The starting design was a nanobody modelled against a DUF5655 domain-containing protein from Microvirga. Its CDR3 lay across a target strand and the neighbouring helix, with CDR2 alongside.

Target sequence: MSHLRAICATDAVCPEFNPDWIEQKIIRAYVQLAAGPDYLETTRTVTVARLGSFEINLTEDIEAAMAGLPRFWLKLRSRTNDAEIDSIGWHEFDEDELAAAVAFVWEVAHRLQTLH

Starting nanobody: QVQLQESGGGLVQAGGSLRLSCTTSGFTLSKYLMSWFRQAPGEEREFVGEIGPGTSAARYADSVKGRFTISRDNAKNTFYLQMNSLKTEDTAVYYCARSKNPKLWRISESFYDPWGQGTQVTVSS

Residues are numbered sequentially along each chain, not by an antibody scheme. In CDR3, Trp105 rested against target Leu69, Pro70 and Trp73 and shared a backbone hydrogen bond with Gly89. Binder Leu104 and Arg106 both touched target Ile88, while binder Ile107 met target Asp86. From CDR2, Ala57 reached target Gly68 and Leu69, and Arg59 reached target Trp73 and Ser87. All structures and outcomes here were predicted by computation rather than measured.

## Leu104 to Gln

Changing binder Leu104 to Gln left predicted affinity about the same, and the start remained the baseline. Leucine had touched target Ile88 and Ala100, whereas glutamine kept only Ile88. The Ala100 contact apparently mattered little in this setting.

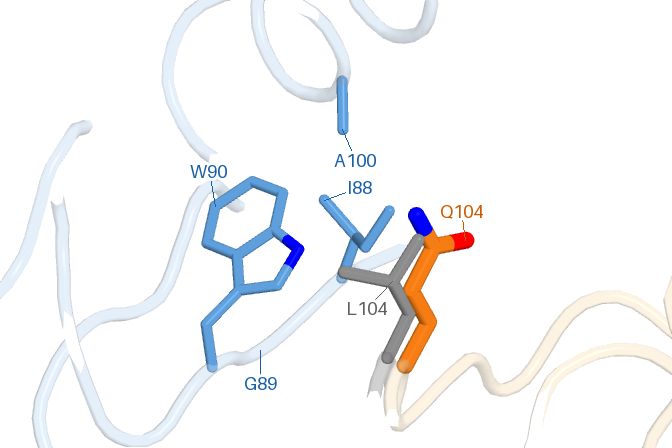
Leu104 to Gln, with the old side chain gray, the new one orange, and target residues including Ile88 and Ala100 blue. Dashes in these pictures mark polar contacts in a single prediction; the text follows the consensus of the predictions, so the two can differ.

## Ala57 to Phe, Arg59 to Val, Ile107 to Trp

This variant scored far below the baseline and could not be placed reliably on the target. The larger rings may have crowded the interface, and valine cannot make arginine's hydrogen bond to target Ser87, but no single mutation can be blamed.

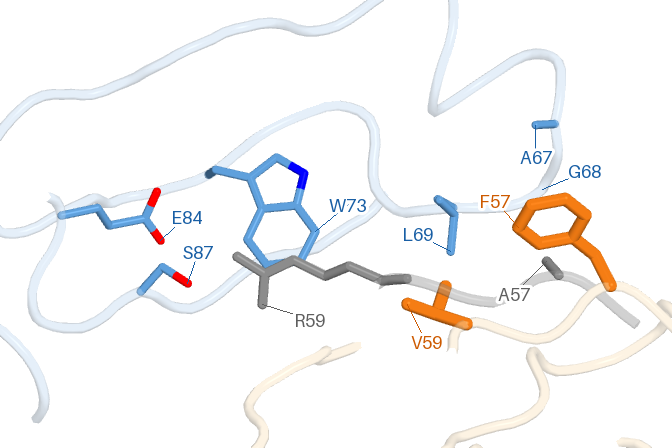
Ala57 to Phe and Arg59 to Val, near target Leu69, Trp73 and Ser87.

## Leu104 to Ala

Trimming binder Leu104 to Ala made no appreciable difference to expected affinity, so leucine stayed. Alanine kept target Ile88 and lost Ala100. New contacts may have compensated: binder Ser110 hydrogen-bonded to target Glu107, and binder Phe111 met target Ile88.

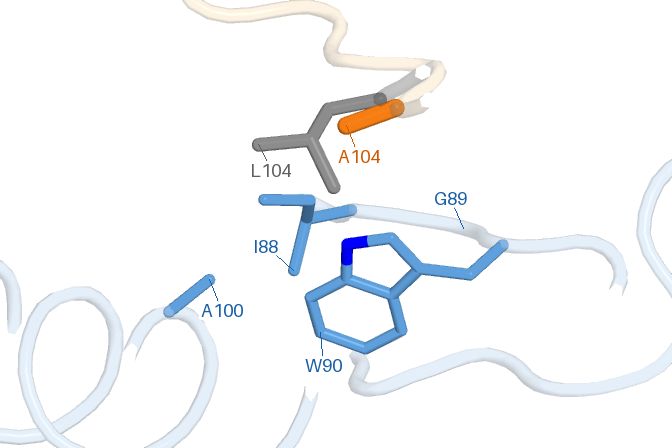
Leu104 to Ala, beside target Ile88 and Ala100.

## Ser56 to Asp, Arg106 to Pro

Together, these mutations were predicted to stabilize the complex greatly, and both entered the baseline. Binder position 56 had no consistent target contact before or after. Proline kept target Ile88 but gave up arginine's salt bridges to target Asp86 and Glu107 and its contact with Phe104.

In exchange, binder Ile107 gained a backbone hydrogen bond to target Ser87, and binder Phe111 settled against target Ile88. Proline restricts the backbone and may have shaped CDR3 to fit the strand, though this pair alone could not establish that.

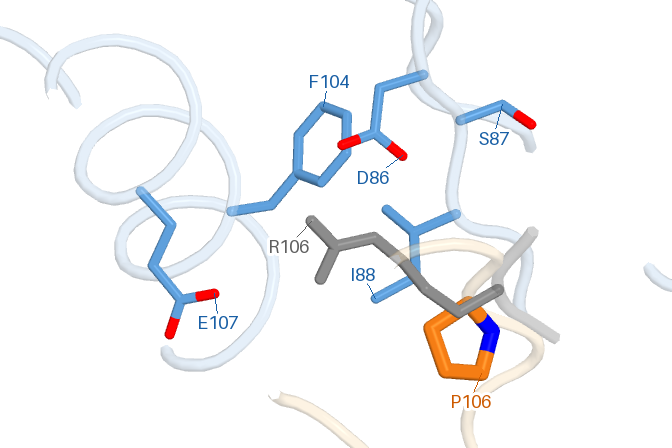
Arg106 to Pro, with target Asp86, Ile88 and Glu107.

## Ser108 to Asp, Ser110 to Thr, Phe111 to Tyr

A large loss of affinity was expected from this trio. Binder Asp108 replaced a hydrogen bond to target Arg111 with a salt bridge, but sat near the like charge of target Asp86, despite a backbone hydrogen bond there. Binder Phe111 had nestled against target Ile88 and Phe104, whereas the more polar tyrosine only grazed Phe104 and Glu107. Binder Thr110 made no lasting contact, and Pro106 lost target Ile88.

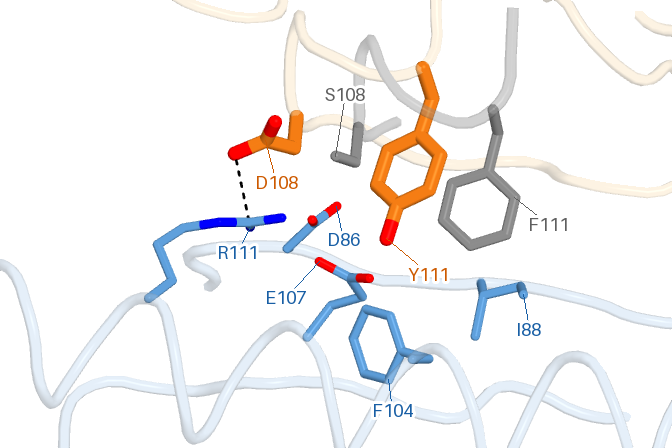
Phe111 to Tyr and Ser108 to Asp, near target Asp86, Phe104 and Arg111.

## Trp105 to Asn

Replacing binder Trp105 with Asn was predicted to destabilize the complex severely, leaving no dependable pose. Small, polar asparagine probably could not replace the broad ring that had covered target Leu69, Pro70 and Trp73.

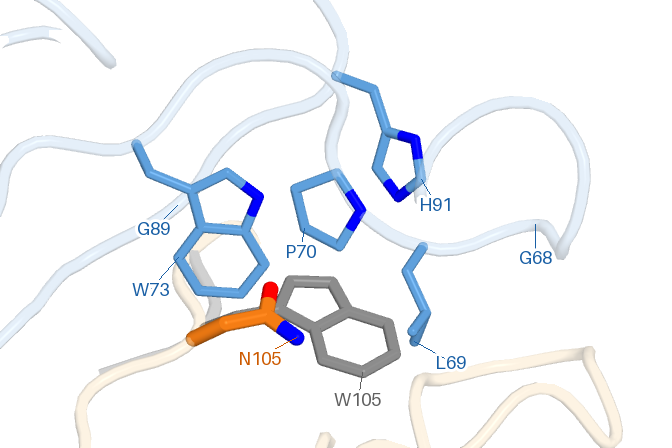
Trp105 to Asn, among target Leu69, Pro70, Trp73 and Gly89.

## Ala57 to Val, Arg59 to Thr, Leu104 to Val

This combination scored above the baseline and replaced it. Binder Val57 kept target Gly68 and Leu69, while Val104 added target Glu97 to Ile88 and Ala100. Binder Lys103 now reached target Asp96 and Glu97, suggesting a closer fit to the helix, and binder Ile107 leaned on target Ser87.

There were losses too. Thr59 touched target Leu69 in place of arginine's contacts with Trp73, Glu84 and Ser87, and binder Trp105 also left target Trp73.

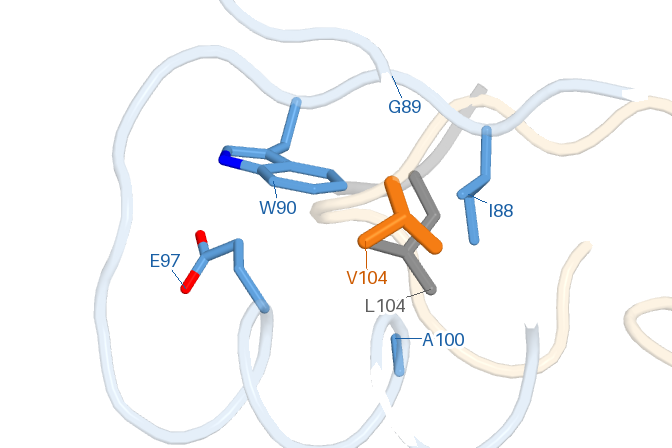
Leu104 to Val, with target Ile88, Glu97 and Ala100.

## Trp105 to Ile, Ser110 to Asn

These mutations were expected to reduce affinity sharply, and the variant's placement was uncertain. Hydrophobic character alone may not replace tryptophan's flat ring, although disturbing the hydrogen bond from binder Ser110 to target Glu107 could also have contributed.

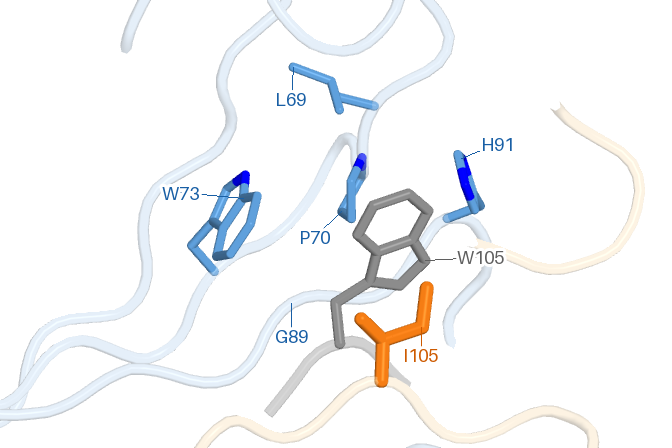
Trp105 to Ile, overlaid on the baseline pose near target Leu69, Pro70 and Gly89.

## Ala58 to Val, Ser108 to Asp, Phe111 to Tyr

The variant fell far below the baseline, with no trustworthy pose to interpret. Binder Ala58 had only brushed target Leu69. The other two mutations had appeared together before, so repulsion from target Asp86 and poorer packing at target Ile88 were again plausible causes.

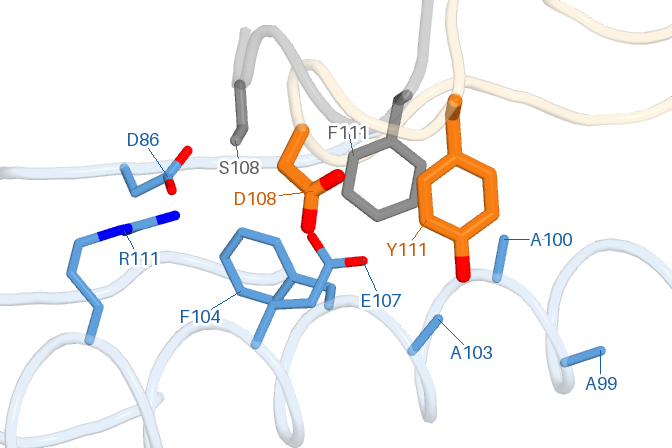
Phe111 to Tyr and Ser108 to Asp, overlaid on the baseline pose near target Asp86, Phe104 and Arg111.

## Val57 to Ile, Val104 to Leu, Pro106 to Arg

Predicted affinity dropped steeply with these three mutations, and no clear binding arrangement emerged. Each enlarged a side chain already touching the target loop or target Ile88, and arginine also removed proline's backbone constraint. Their separate effects were unresolved.

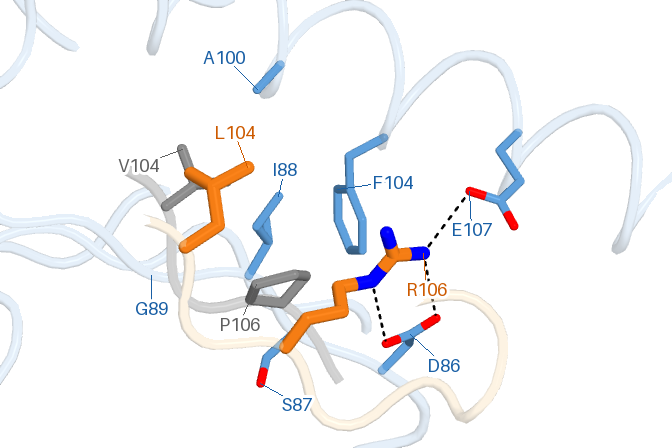
Val104 to Leu and Pro106 to Arg, around target Asp86, Ile88 and Ala100.

## Pro106 to Gly, Phe111 to Leu

This pair was predicted to destabilize the complex substantially. Glycine only skimmed the target strand, and leucine held target Ile88 but not Phe104. Binder Lys103 also lost its salt bridge to target Asp96, and Val104 lost target Glu97, consistent with a looser CDR3.

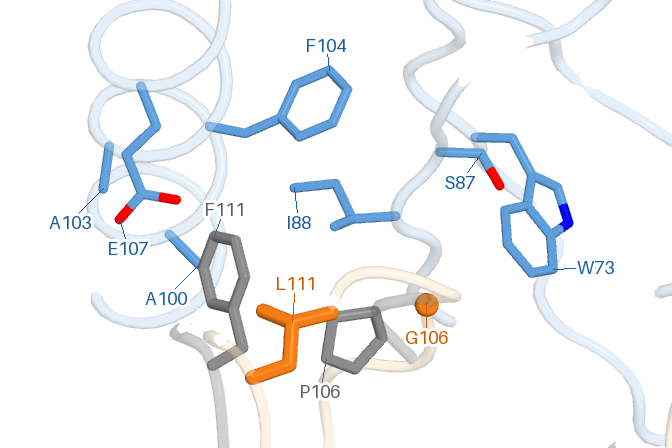
Phe111 to Leu and Pro106 to Gly, near target Ser87, Ile88 and Phe104.

## Val57 to Ala, Lys103 to Gly

Shrinking both side chains produced a variant that scored far below the baseline. Alanine lost steady contact with the target loop, and glycine could not replace lysine's packing or its salt bridge to target Asp96. Binder Val104 lost target Glu97 and Ala100. New helix contacts from binder Asn101, Pro102 and Phe111 apparently did not compensate.

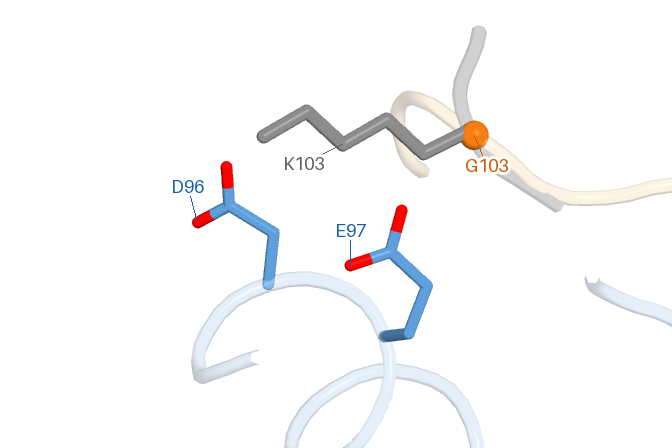
Lys103 to Gly, beside target Asp96 and Glu97.

## Thr59 to Arg, Pro106 to Arg

The two arginines were expected to reduce affinity greatly. Arg59 touched target Trp73. Arg106 formed salt bridges to target Asp86 and Glu107, but also approached the positive target Arg111. Meanwhile, binder Lys103 and Val104 lost packing against the helix, suggesting that the salt bridges came at the expense of CDR3's fit.

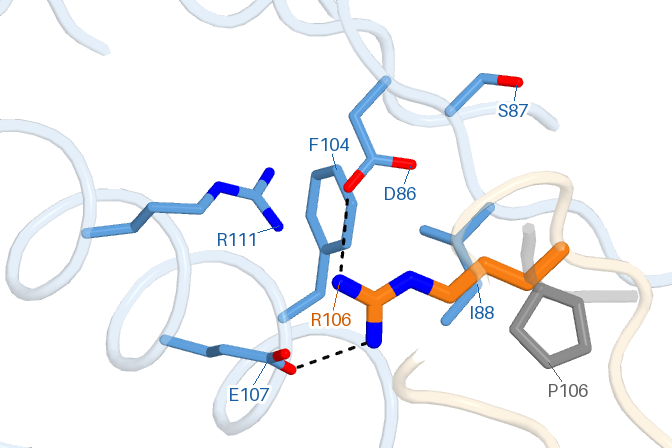
Pro106 to Arg, with target Asp86, Glu107 and Arg111.

## Val57 to Met, Val104 to Ile, Pro106 to Tyr

A much less stable complex was predicted for this variant. Methionine added target Ala67, isoleucine kept valine's partners, and tyrosine still touched target Ile88. However, binder Ile107 lost its backbone hydrogen bond to target Ser87, and Lys103 lost packing against target Asp96. Backbone fit may have mattered more than added bulk.

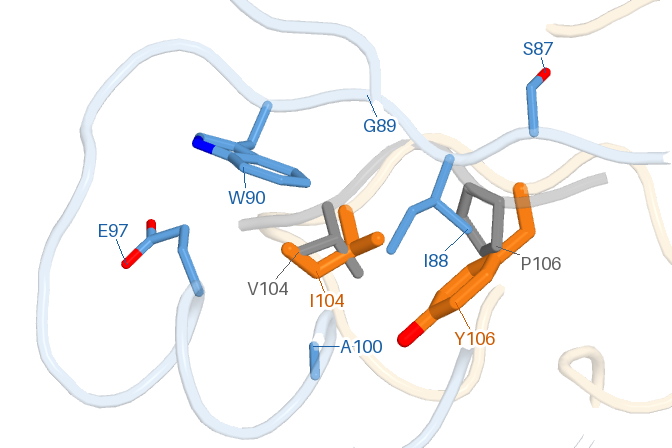
Val104 to Ile and Pro106 to Tyr, near target Ser87, Ile88 and Ala100.

## Val57 to Asp, Ala58 to Leu, Ile107 to Asp

This set scored far below the baseline and yielded no reliable pose. One aspartate put a charge where valine had met target Gly68 and Leu69, and the other replaced a residue touching the acidic target Asp86. Either could be costly, as could leucine's bulk.

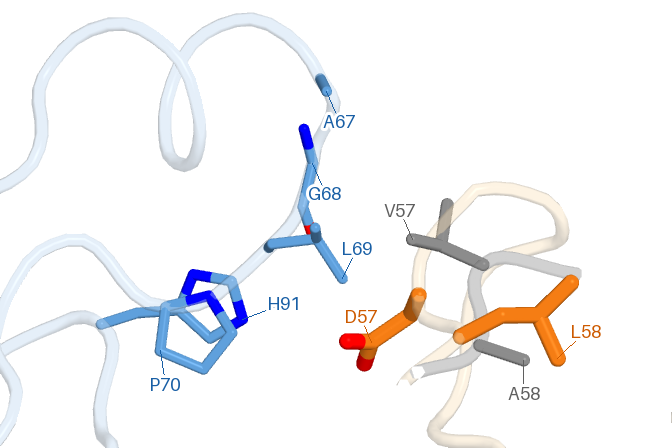
Val57 to Asp and Ala58 to Leu, overlaid on the baseline pose near target Gly68 and Leu69.

## Thr59 to Arg

On its own, binder Thr59 to Arg was expected to enhance affinity, and it was kept. The long, positive side chain traded target Leu69 for packing against Trp73, a salt bridge to Glu84 and a hydrogen bond to Ser87. Binder Ile107 lost its packing against target Ser87 but kept the backbone bond. The double-arginine variant differed from this one only by Pro106 to Arg, which tied its poor showing to that mutation.

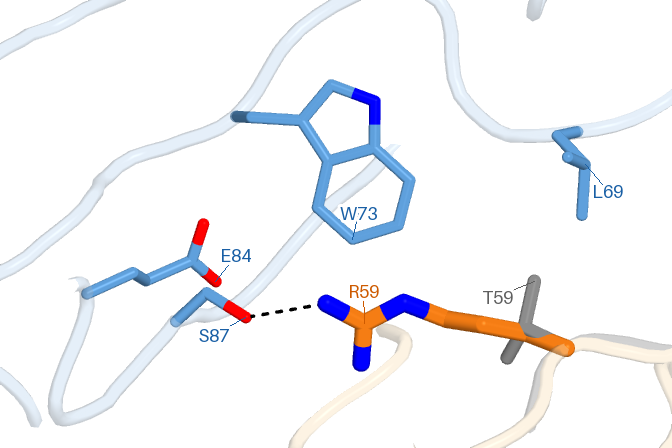
Thr59 to Arg, with target Leu69, Trp73, Glu84 and Ser87.

## The final design and its interface

That last variant was the best overall, scoring far above the start with a confidently modelled interface. It carried Ser56 to Asp, Ala57 to Val, Leu104 to Val and Arg106 to Pro.

Final nanobody: QVQLQESGGGLVQAGGSLRLSCTTSGFTLSKYLMSWFRQAPGEEREFVGEIGPGTDVARYADSVKGRFTISRDNAKNTFYLQMNSLKTEDTAVYYCARSKNPKVWPISESFYDPWGQGTQVTVSS

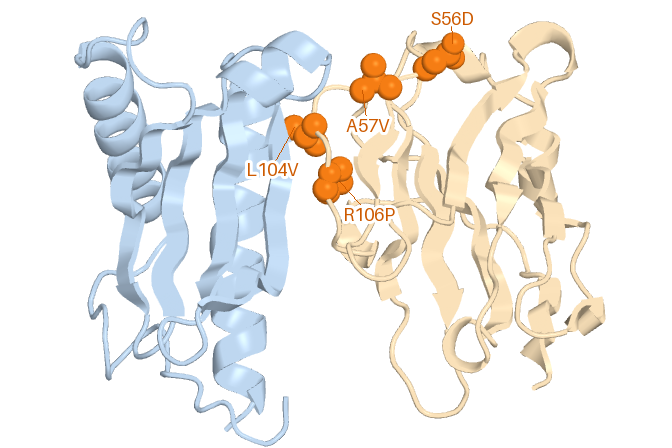
The final complex, with the target pale blue, the binder pale orange and side chains that differ from the start as orange spheres.

The predictions favored a CDR3 that paired with the target strand, through backbone hydrogen bonds from binder Trp105 and Ile107 to target Gly89 and Ser87. The clearest side-chain preferences in the binder were a broad tryptophan ring at 105, a rigid proline at 106, and an arginine at 59 reaching target Glu84.

With support only from combined mutations, they also favored compact valines at binder positions 57 and 104, a lysine at 103 facing target Asp96, and a phenylalanine at 111 against target Ile88 and Phe104. They argued against shrinking Trp105 or trading Pro106 for salt bridges and, less directly, against bulky residues at binder position 57 or acidic ones near target Asp86.